Client: The target is a bacterial HIT domain-containing protein: MPISMPSPERCPFCDYLAGLRPYTILEQGDQVAILVTREQRGLGHVLVIPVAHRPTILDVAPEEERHLMNAVRRAARAITAAHDPEGIAVWQNNGVPAHQTVPHVHFHVAGTLPDGGTRWGEVPRLDLDETDGIAKRLSPHV

The starting nanobody, numbered sequentially along its chain, is: QVQLVESGGGLVQAEGSLRLSCLVSGDYFSYANMGWYRQAPGKQREFVARIFSRVLSSYADSVRGRFTISKDNSKKTLYLQMGSLQPEDTAVYYCRLFAGEDYWGQGTQVTVSS

Folding the sequences together gives this model.
Amino acid sequence: MPISMPSPERCPFCDYLAGLRPYTILEQGDQVAILVTREQRGLGHVLVIPVAHRPTILDVAPEEERHLMNAVRRAARAITAAHDPEGIAVWQNNGVPAHQTVPHVHFHVAGTLPDGGTRWGEVPRLDLDETDGIAKRLSPHV
Amino acid sequence: QVQLVESGGGLVQAEGSLRLSCLVSGDYFSYANMGWYRQAPGKQREFVARIFSRVLSSYADSVRGRFTISKDNSKKTLYLQMGSLQPEDTAVYYCRLFAGEDYWGQGTQVTVSS
Repeated sequence: MPISMPSPERCPFCDYLAGLRPYTILEQGDQVAILVTREQRGLGHVLVIPVAHRPTILDVAPEEERHLMNAVRRAARAITAAHDPEGIAVWQNNGVPAHQTVPHVHFHVAGTLPDGGTRWGEVPRLDLDETDGIAKRLSPHV
Repeated sequence: QVQLVESGGGLVQAEGSLRLSCLVSGDYFSYANMGWYRQAPGKQREFVARIFSRVLSSYADSVRGRFTISKDNSKKTLYLQMGSLQPEDTAVYYCRLFAGEDYWGQGTQVTVSS
């Protein structure tokens, strides 16, 4: 059965990478990019994404797999160096029932909060000056 | 429409410095992918430096530590500060803005004499 997907008119991640909409980008390479999410659920919460538009993990090309995991690991190391969290959470959702809201693969990487875990539910949506500040704190360690 | 106008090129002795400017008219300046490329005679255009995260930047290995990219949003101007210049840096330098499509300036000549 096909995975139930969100269906926006345009993929926001593709627009960010194309420079058509503003966003905080920590890293943009040929294969992968790292975004700083405006909806922070943990310390230094970033999104590791393929540059190519891949709707779910089932659509990721084999040659992209190692670049994605390399970027996830580099993000985790940067969060550790900048924030010294007690844990690192990594998660990735496929389909609306799994809480995927953007139809482009994104691995969440976040340090756990001082009171434990990561935030659930609705979180404040930061402005870009705030996420730029998060990127500046992480960038020496990427 | 987006227009890019480079300036600040010229003749400089080896180990000298220059500051290139790229004035941008039109949309996208504050959030588009922007950078500098260069083309030496008989060679292909090559990447020099870019700003890709509103405030973060990356550099070609050959210029890292010697060149600094920056921008001033109020003046809609992208800069390239070039230090420790060598004859191998001689090229036409182009400003690039990417927002769904590429926009290029006309280029500014940098000549480094030994």

Consultant: Every structure and every effect on binding here is a computational prediction, not a measurement.

Client: In the first trial, is Y28I an improvement or a regression?

Consultant: A predicted regression, so the starting sequence remains the working design. Binder Y28, in CDR1, only grazes target G19, and with isoleucine the nanobody has no reliable pose. So faint a contact doesn't explain the loss.

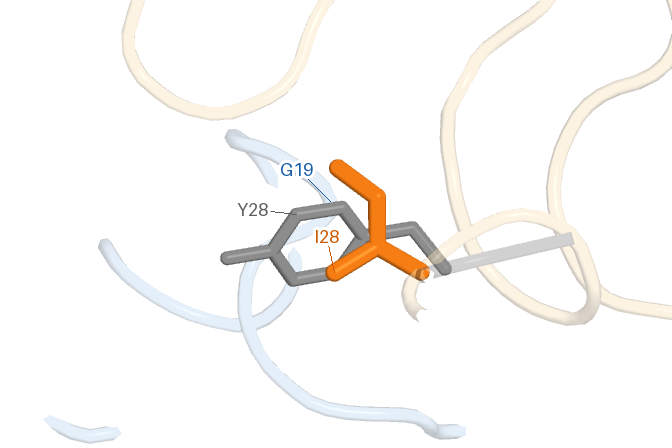
Y28I near target G19, with the old side chain gray, the new one orange and the target's residues blue. Dashes in these pictures mark polar contacts in a single prediction; the discussion ignores those that don't recur across predictions.

Client: Is binding enhanced by A32G with G100L?

Consultant: No, it is predicted to diminish. Binder A32 in CDR1 brushes target G19, while G100 in CDR3 makes a backbone-to-backbone hydrogen bond with target A18. The variant cannot be placed with confidence. Leucine may hinder that close backbone approach, but either substitution could be responsible.

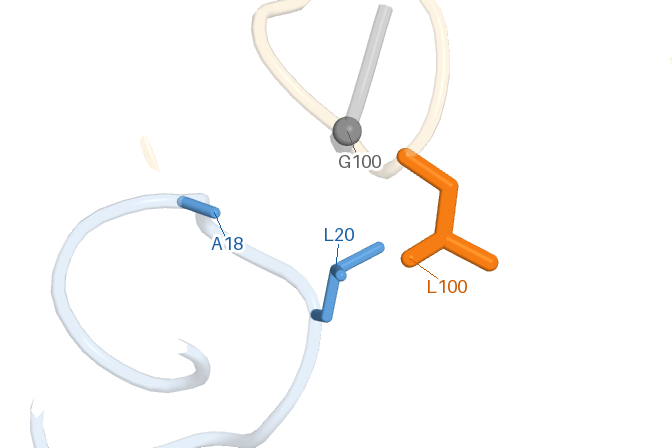
G100L laid onto the earlier design's pose, beside target A18 and L20.

Client: A32G with A99P: keep or toss?

Consultant: Toss; modelled binding worsens. Binder A99 in CDR3 lightly touches target A18, G19 and L20, and no dependable pose emerges once both alanines are replaced. Glycine loosens a backbone and proline restricts it, so altered loop shapes are a possible cause.

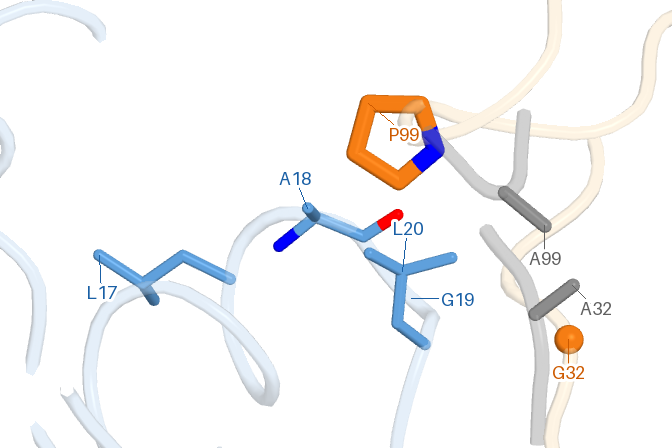
A99P and A32G laid onto the earlier design's pose, with target L17 through L20.

Client: Does S53G improve on the working design or fall behind?

Consultant: Neither; it is predicted to perform on par and is not carried forward. Binder S53 in CDR2 rests against target I25 and hydrogen-bonds to its backbone. Glycine only skims target Y23 and I25, while binder F52 gains contact with target Q28, which may offset the loss.

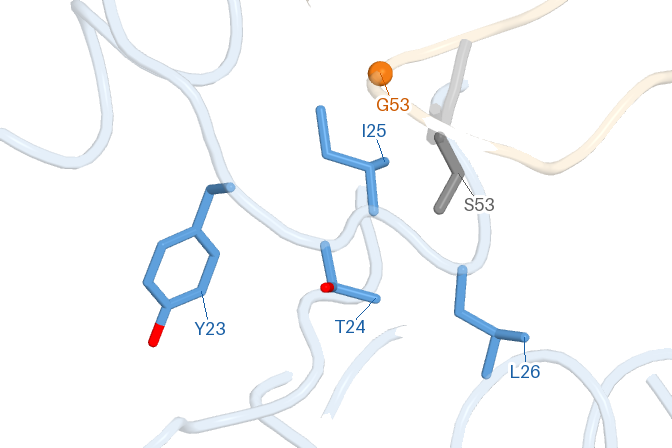
S53G beside target Y23, T24, I25 and L26.

Client: Does N33H enhance binding?

Consultant: Yes, computed binding is enhanced, and this becomes the working design. Binder N33 in CDR1 hydrogen-bonds to the backbone of target L17. Histidine bonds to the backbone of Y16, L17 and G19, and also lies against L17 and G19. Its ring offers both polar nitrogens and a flat surface, which seems to suit the place where this target helix turns into a loop.

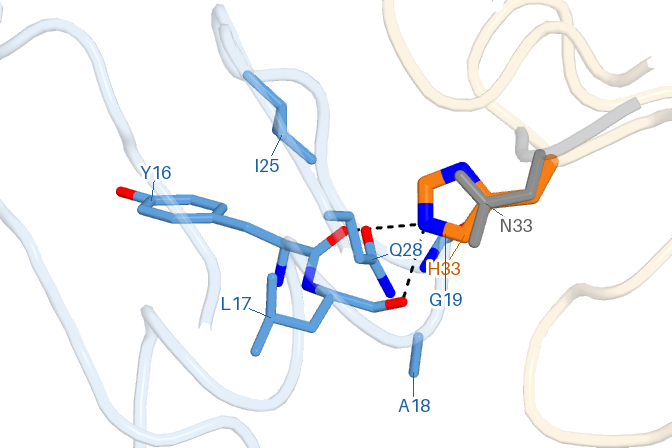
N33H with target Y16 through G19, I25 and Q28.

Client: Keep or toss A32R with H33I?

Consultant: Toss; predicted binding worsens sharply. Isoleucine's side chain cannot make the hydrogen bonds that binder H33 offers the target backbone, and arginine puts a long, charged group where A32 just reaches target G19. There is no trustworthy pose, and the two effects can't be separated.

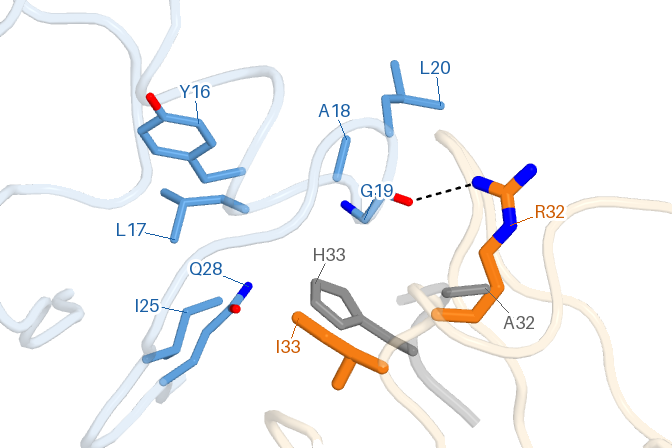
H33I and A32R near target Y16 through L20.

Client: Is H33N with F98L a step forward or back?

Consultant: A step back in the predictions, with no settled pose. The first substitution undoes the histidine's gain along target Y16, L17 and G19, which probably contributes. The second removes the CDR3 aromatic ring that rests on target A18, and its share is unclear.

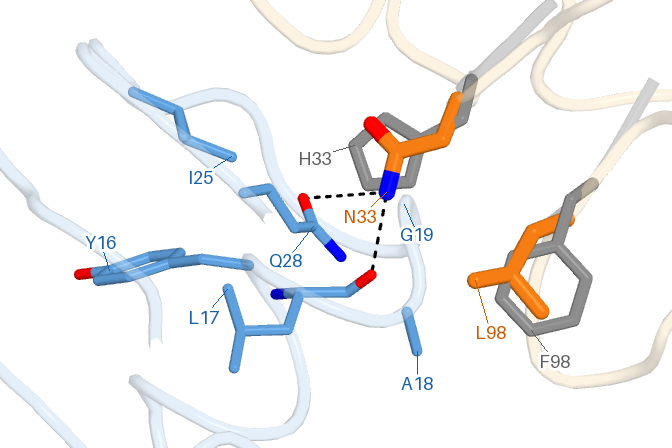
H33N and F98L near target Y16 through G19.

Client: Is binding enhanced by A32Y alone?

Consultant: No, it is predicted to be greatly diminished. Binder A32 scarcely touches target G19, yet tyrosine leaves the complex without a convincing arrangement. I infer that there is little room for bulk here, directly beside binder H33. A light contact need not mean free space.

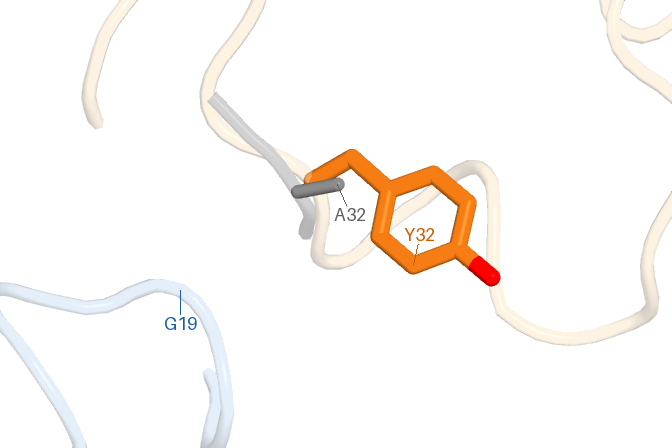
A32Y beside target G19.

Client: R54H: keep or toss?

Consultant: Toss; computed binding is far worse. Binder R54 in CDR2 forms salt bridges with D129 and D132 on a target helix and leans on L128 and D132. Histidine is shorter and mostly uncharged, so it probably cannot serve that acidic pair, and the variant has no reliable placement.

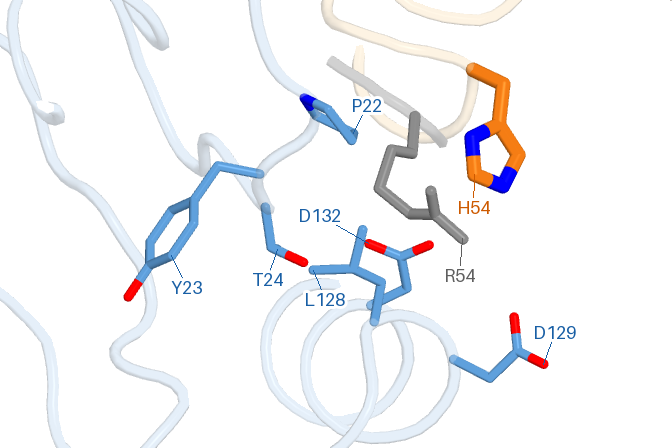
R54H with target P22, Y23, L128, D129 and D132.

Client: Is F52P with F98L an improvement or a regression?

Consultant: A predicted regression. Binder F52 in CDR2 lies across target I25, L26, E27 and Q28, where a loop runs into a strand. Proline holds no lasting contact there, and neighbouring binder S53 loses its hydrogen bond and packing with I25. Binder L98 still meets target A18, so the contacts point toward position 52, although the trial doesn't isolate it.

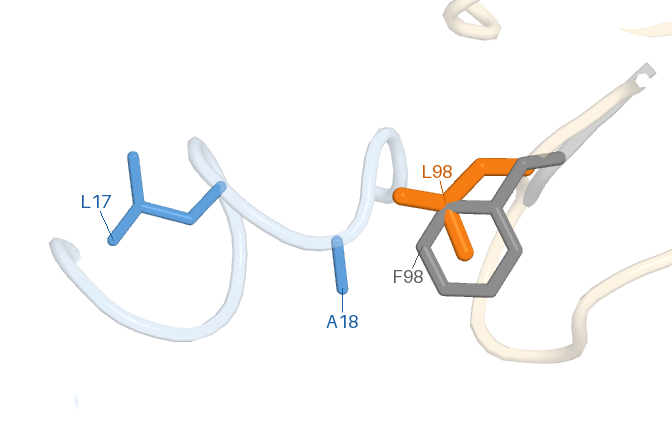
F98L beside target L17 and A18.

Client: Do F52M and L56K together enhance binding?

Consultant: No, modelled binding drops steeply, and the pose becomes uncertain. Binder F52 covers target I25 through Q28, and L56, also in CDR2, contacts target L26 and S139. Trading a flat ring for a flexible chain while adding a charge may spoil this largely nonpolar packing.

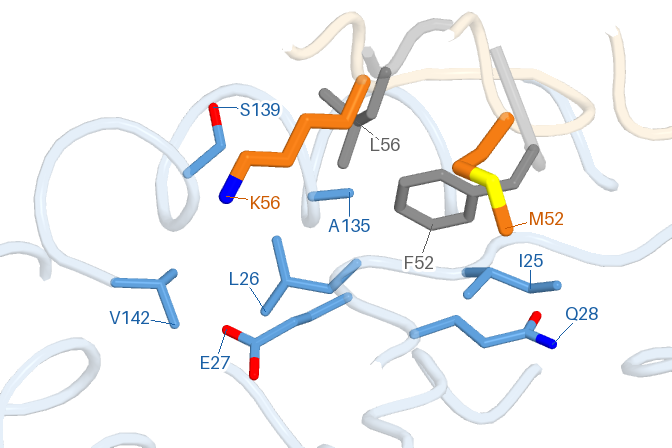
L56K and F52M with target I25 through Q28 and S139.

Client: Should Y31S be kept or tossed?

Consultant: Kept; predicted binding improves, and it joins the working design. Binder Y31 in CDR1 spreads over the target loop from G19 to P22. Serine still touches R21 and P22 and adds a hydrogen bond to the G19 backbone. Elsewhere, binder Y28 gains contact with target L20, while F52 loses target I25 and E27. A small polar group appears to fit this loop better than a broad ring.

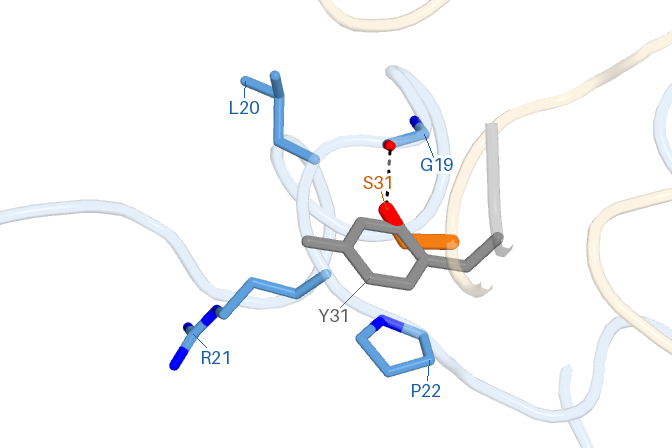
Y31S with target G19, L20, R21 and P22.

Client: Does M34T with F98Y come out ahead or behind?

Consultant: Ahead, by prediction, and both are carried forward. Binder position 34 in CDR1 has no consistent target contact before or after, and Y98 sits on target A18 as phenylalanine does. The differences lie elsewhere: binder A32 gains a backbone hydrogen bond with target G19, and F52 and L56 pick up target Q28 and I25, respectively. Binder V55 lets go of target K136, and L56 of target S139. This suggests a small shift in seating, which can't be credited to either substitution alone.

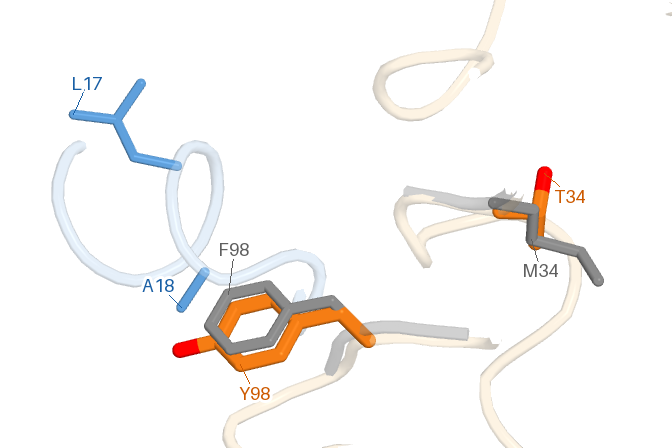
F98Y and M34T with target L17 and A18.

Client: Is binding enhanced by S30D with S58D?

Consultant: Yes, it is expected to be, and both enter the working design. Binder position 30 in CDR1 just brushes target P22 either way, and position 58 in CDR2 makes no stable contact. The pair adds negative charge, but the contacts don't explain the gain.

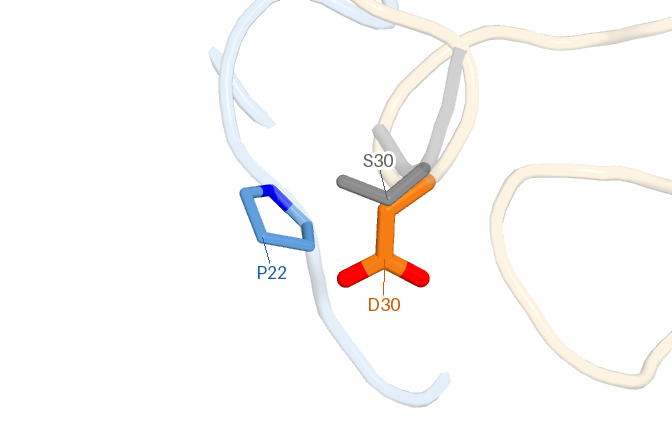
S30D beside target P22.

Client: S53F: keep or toss?

Consultant: Toss; predicted binding is much worse. In the working design, binder S53 now hydrogen-bonds to the backbone of target Y23. Phenylalanine exchanges that bond for packing against target L17, I25 and Q28. Binder V55 regains target K136, but A32 loses its bond to target G19, and H33 its packing with target L17 and G19. The ring seems to make room for itself at CDR1's expense.

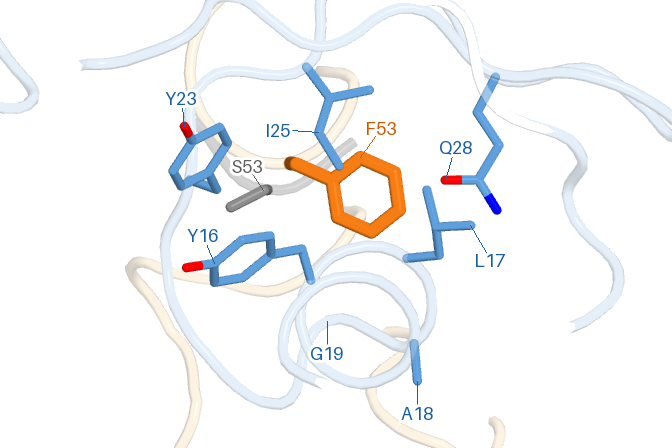
S53F with target L17, G19, Y23, I25 and Q28.

Client: Are Y28P, S53N and L56G together an improvement or a regression?

Consultant: A computed improvement, and all three are retained. Binder N53 hydrogen-bonds to the backbone of target Y16 and R21 as well as Y23, and nestles against P22, Y23 and I25. An amide can both donate and accept hydrogen bonds, which plausibly suits this loop. Binder G56 gives up leucine's packing along target I25 to E27 for a backbone-to-backbone bond with I25. Binder P28 loses the tyrosine's contact with target L20 and only grazes G19.

Around them, binder H33 regains a bond to target G19 as A32 loses its own, F52 reaches target E27, and R54 reaches target P22. The new hydrogen bonds are a likely reason for the gain, though no single substitution can claim it.

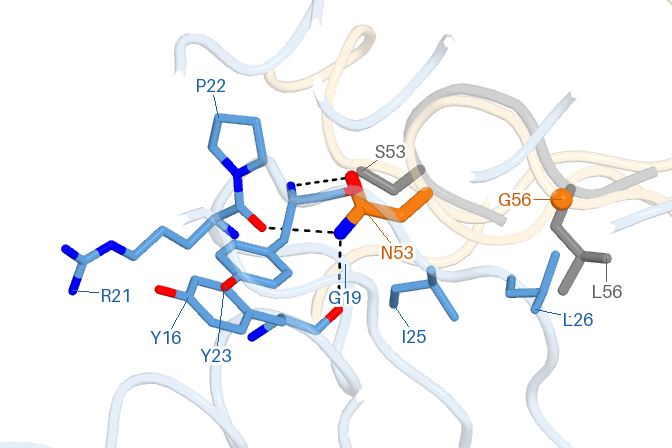
S53N and L56G with target Y16, R21, P22, Y23, I25 and L26.

Client: Does R54Y enhance binding?

Consultant: No, predicted binding is greatly diminished, with no dependable pose. Binder R54 lies along target P22, Y23 and L128 and pairs with D129 and D132. Tyrosine offers bulk but no positive charge. Since histidine also fares badly, the salt bridges are probably what matters.

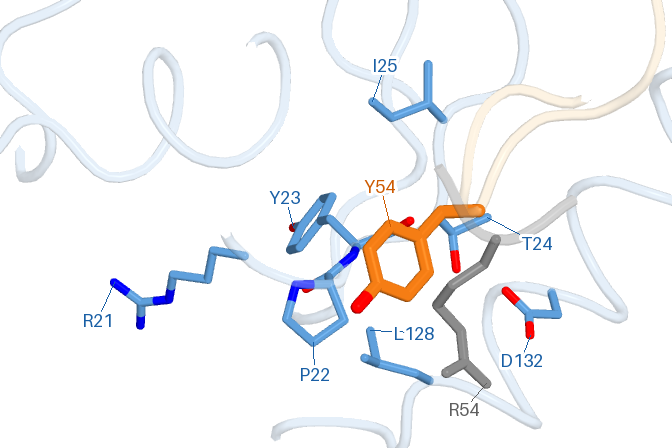
R54Y laid onto the earlier design's pose, with target P22, Y23, L128 and D132.

Client: Keep or toss S31K, N53P and G56R?

Consultant: Toss; modelled binding is far worse, and the variant can't be placed reliably. Binder S31, N53 and G56 all hydrogen-bond to the target backbone between Y16 and I25. Proline removes the amide, while lysine and arginine bring long, charged chains to close-fitting spots. Any of them could do the damage.

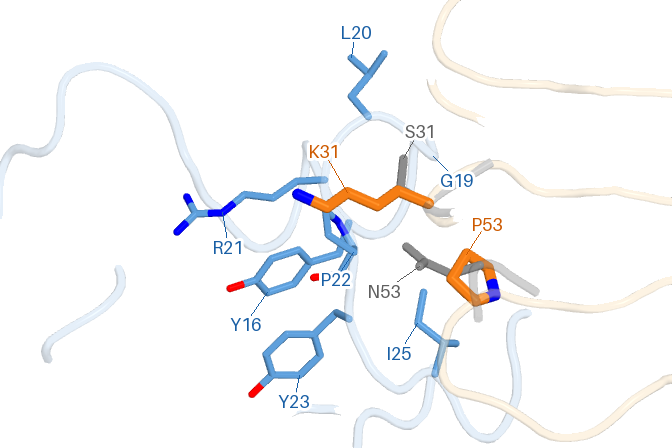
N53P and S31K laid onto the earlier design's pose, with target Y16, G19 through Y23 and I25.

Client: Which design is best overall?

Consultant: The one carrying Y28P, S30D, Y31S, N33H, M34T, S53N, L56G, S58D and F98Y. It is predicted to bind far better than the start, with a confidently modelled interface. Its sequence is: QVQLVESGGGLVQAEGSLRLSCLVSGDPFDSAHTGWYRQAPGKQREFVARIFNRVGSDYADSVRGRFTISKDNSKKTLYLQMGSLQPEDTAVYYCRLYAGEDYWGQGTQVTVSS

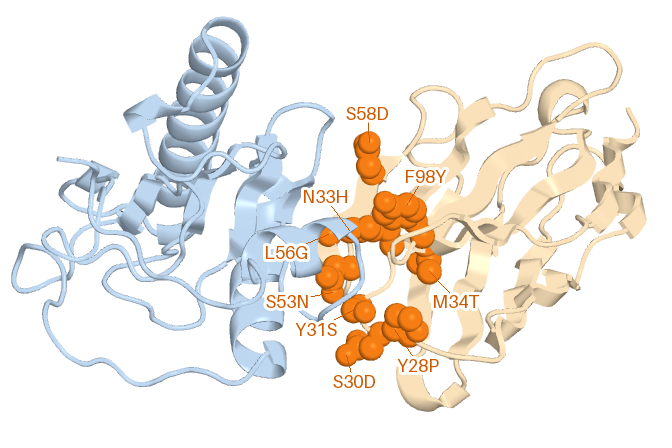
The whole final complex, with the target pale blue, the binder pale orange and the side chains that differ from the start as orange spheres.

Client: What does this target want from a binder?

Consultant: The predictions favor hydrogen bonds to the target backbone from Y16 to I25. On the binder, that means a small polar serine at 31 and a histidine at 33, each supported by a single substitution. It also means an amide at 53 and a glycine at 56, supported only as part of a group, and the backbone of G100 against target A18.

They also favor a long, positive arginine at binder 54 facing target D129 and D132, with binder V55 resting against D132. Aromatic rings complete the interface, at binder 52 across the target strand and at 98 on target A18, though neither position is varied alone.

They disfavor bulky rings at binder 32 or 53 and replacing R54 with histidine or tyrosine. Combinations that put proline at 52, 53 or 99, leucine at 100, or long positive side chains at 31, 32 or 56 are also predicted to weaken binding.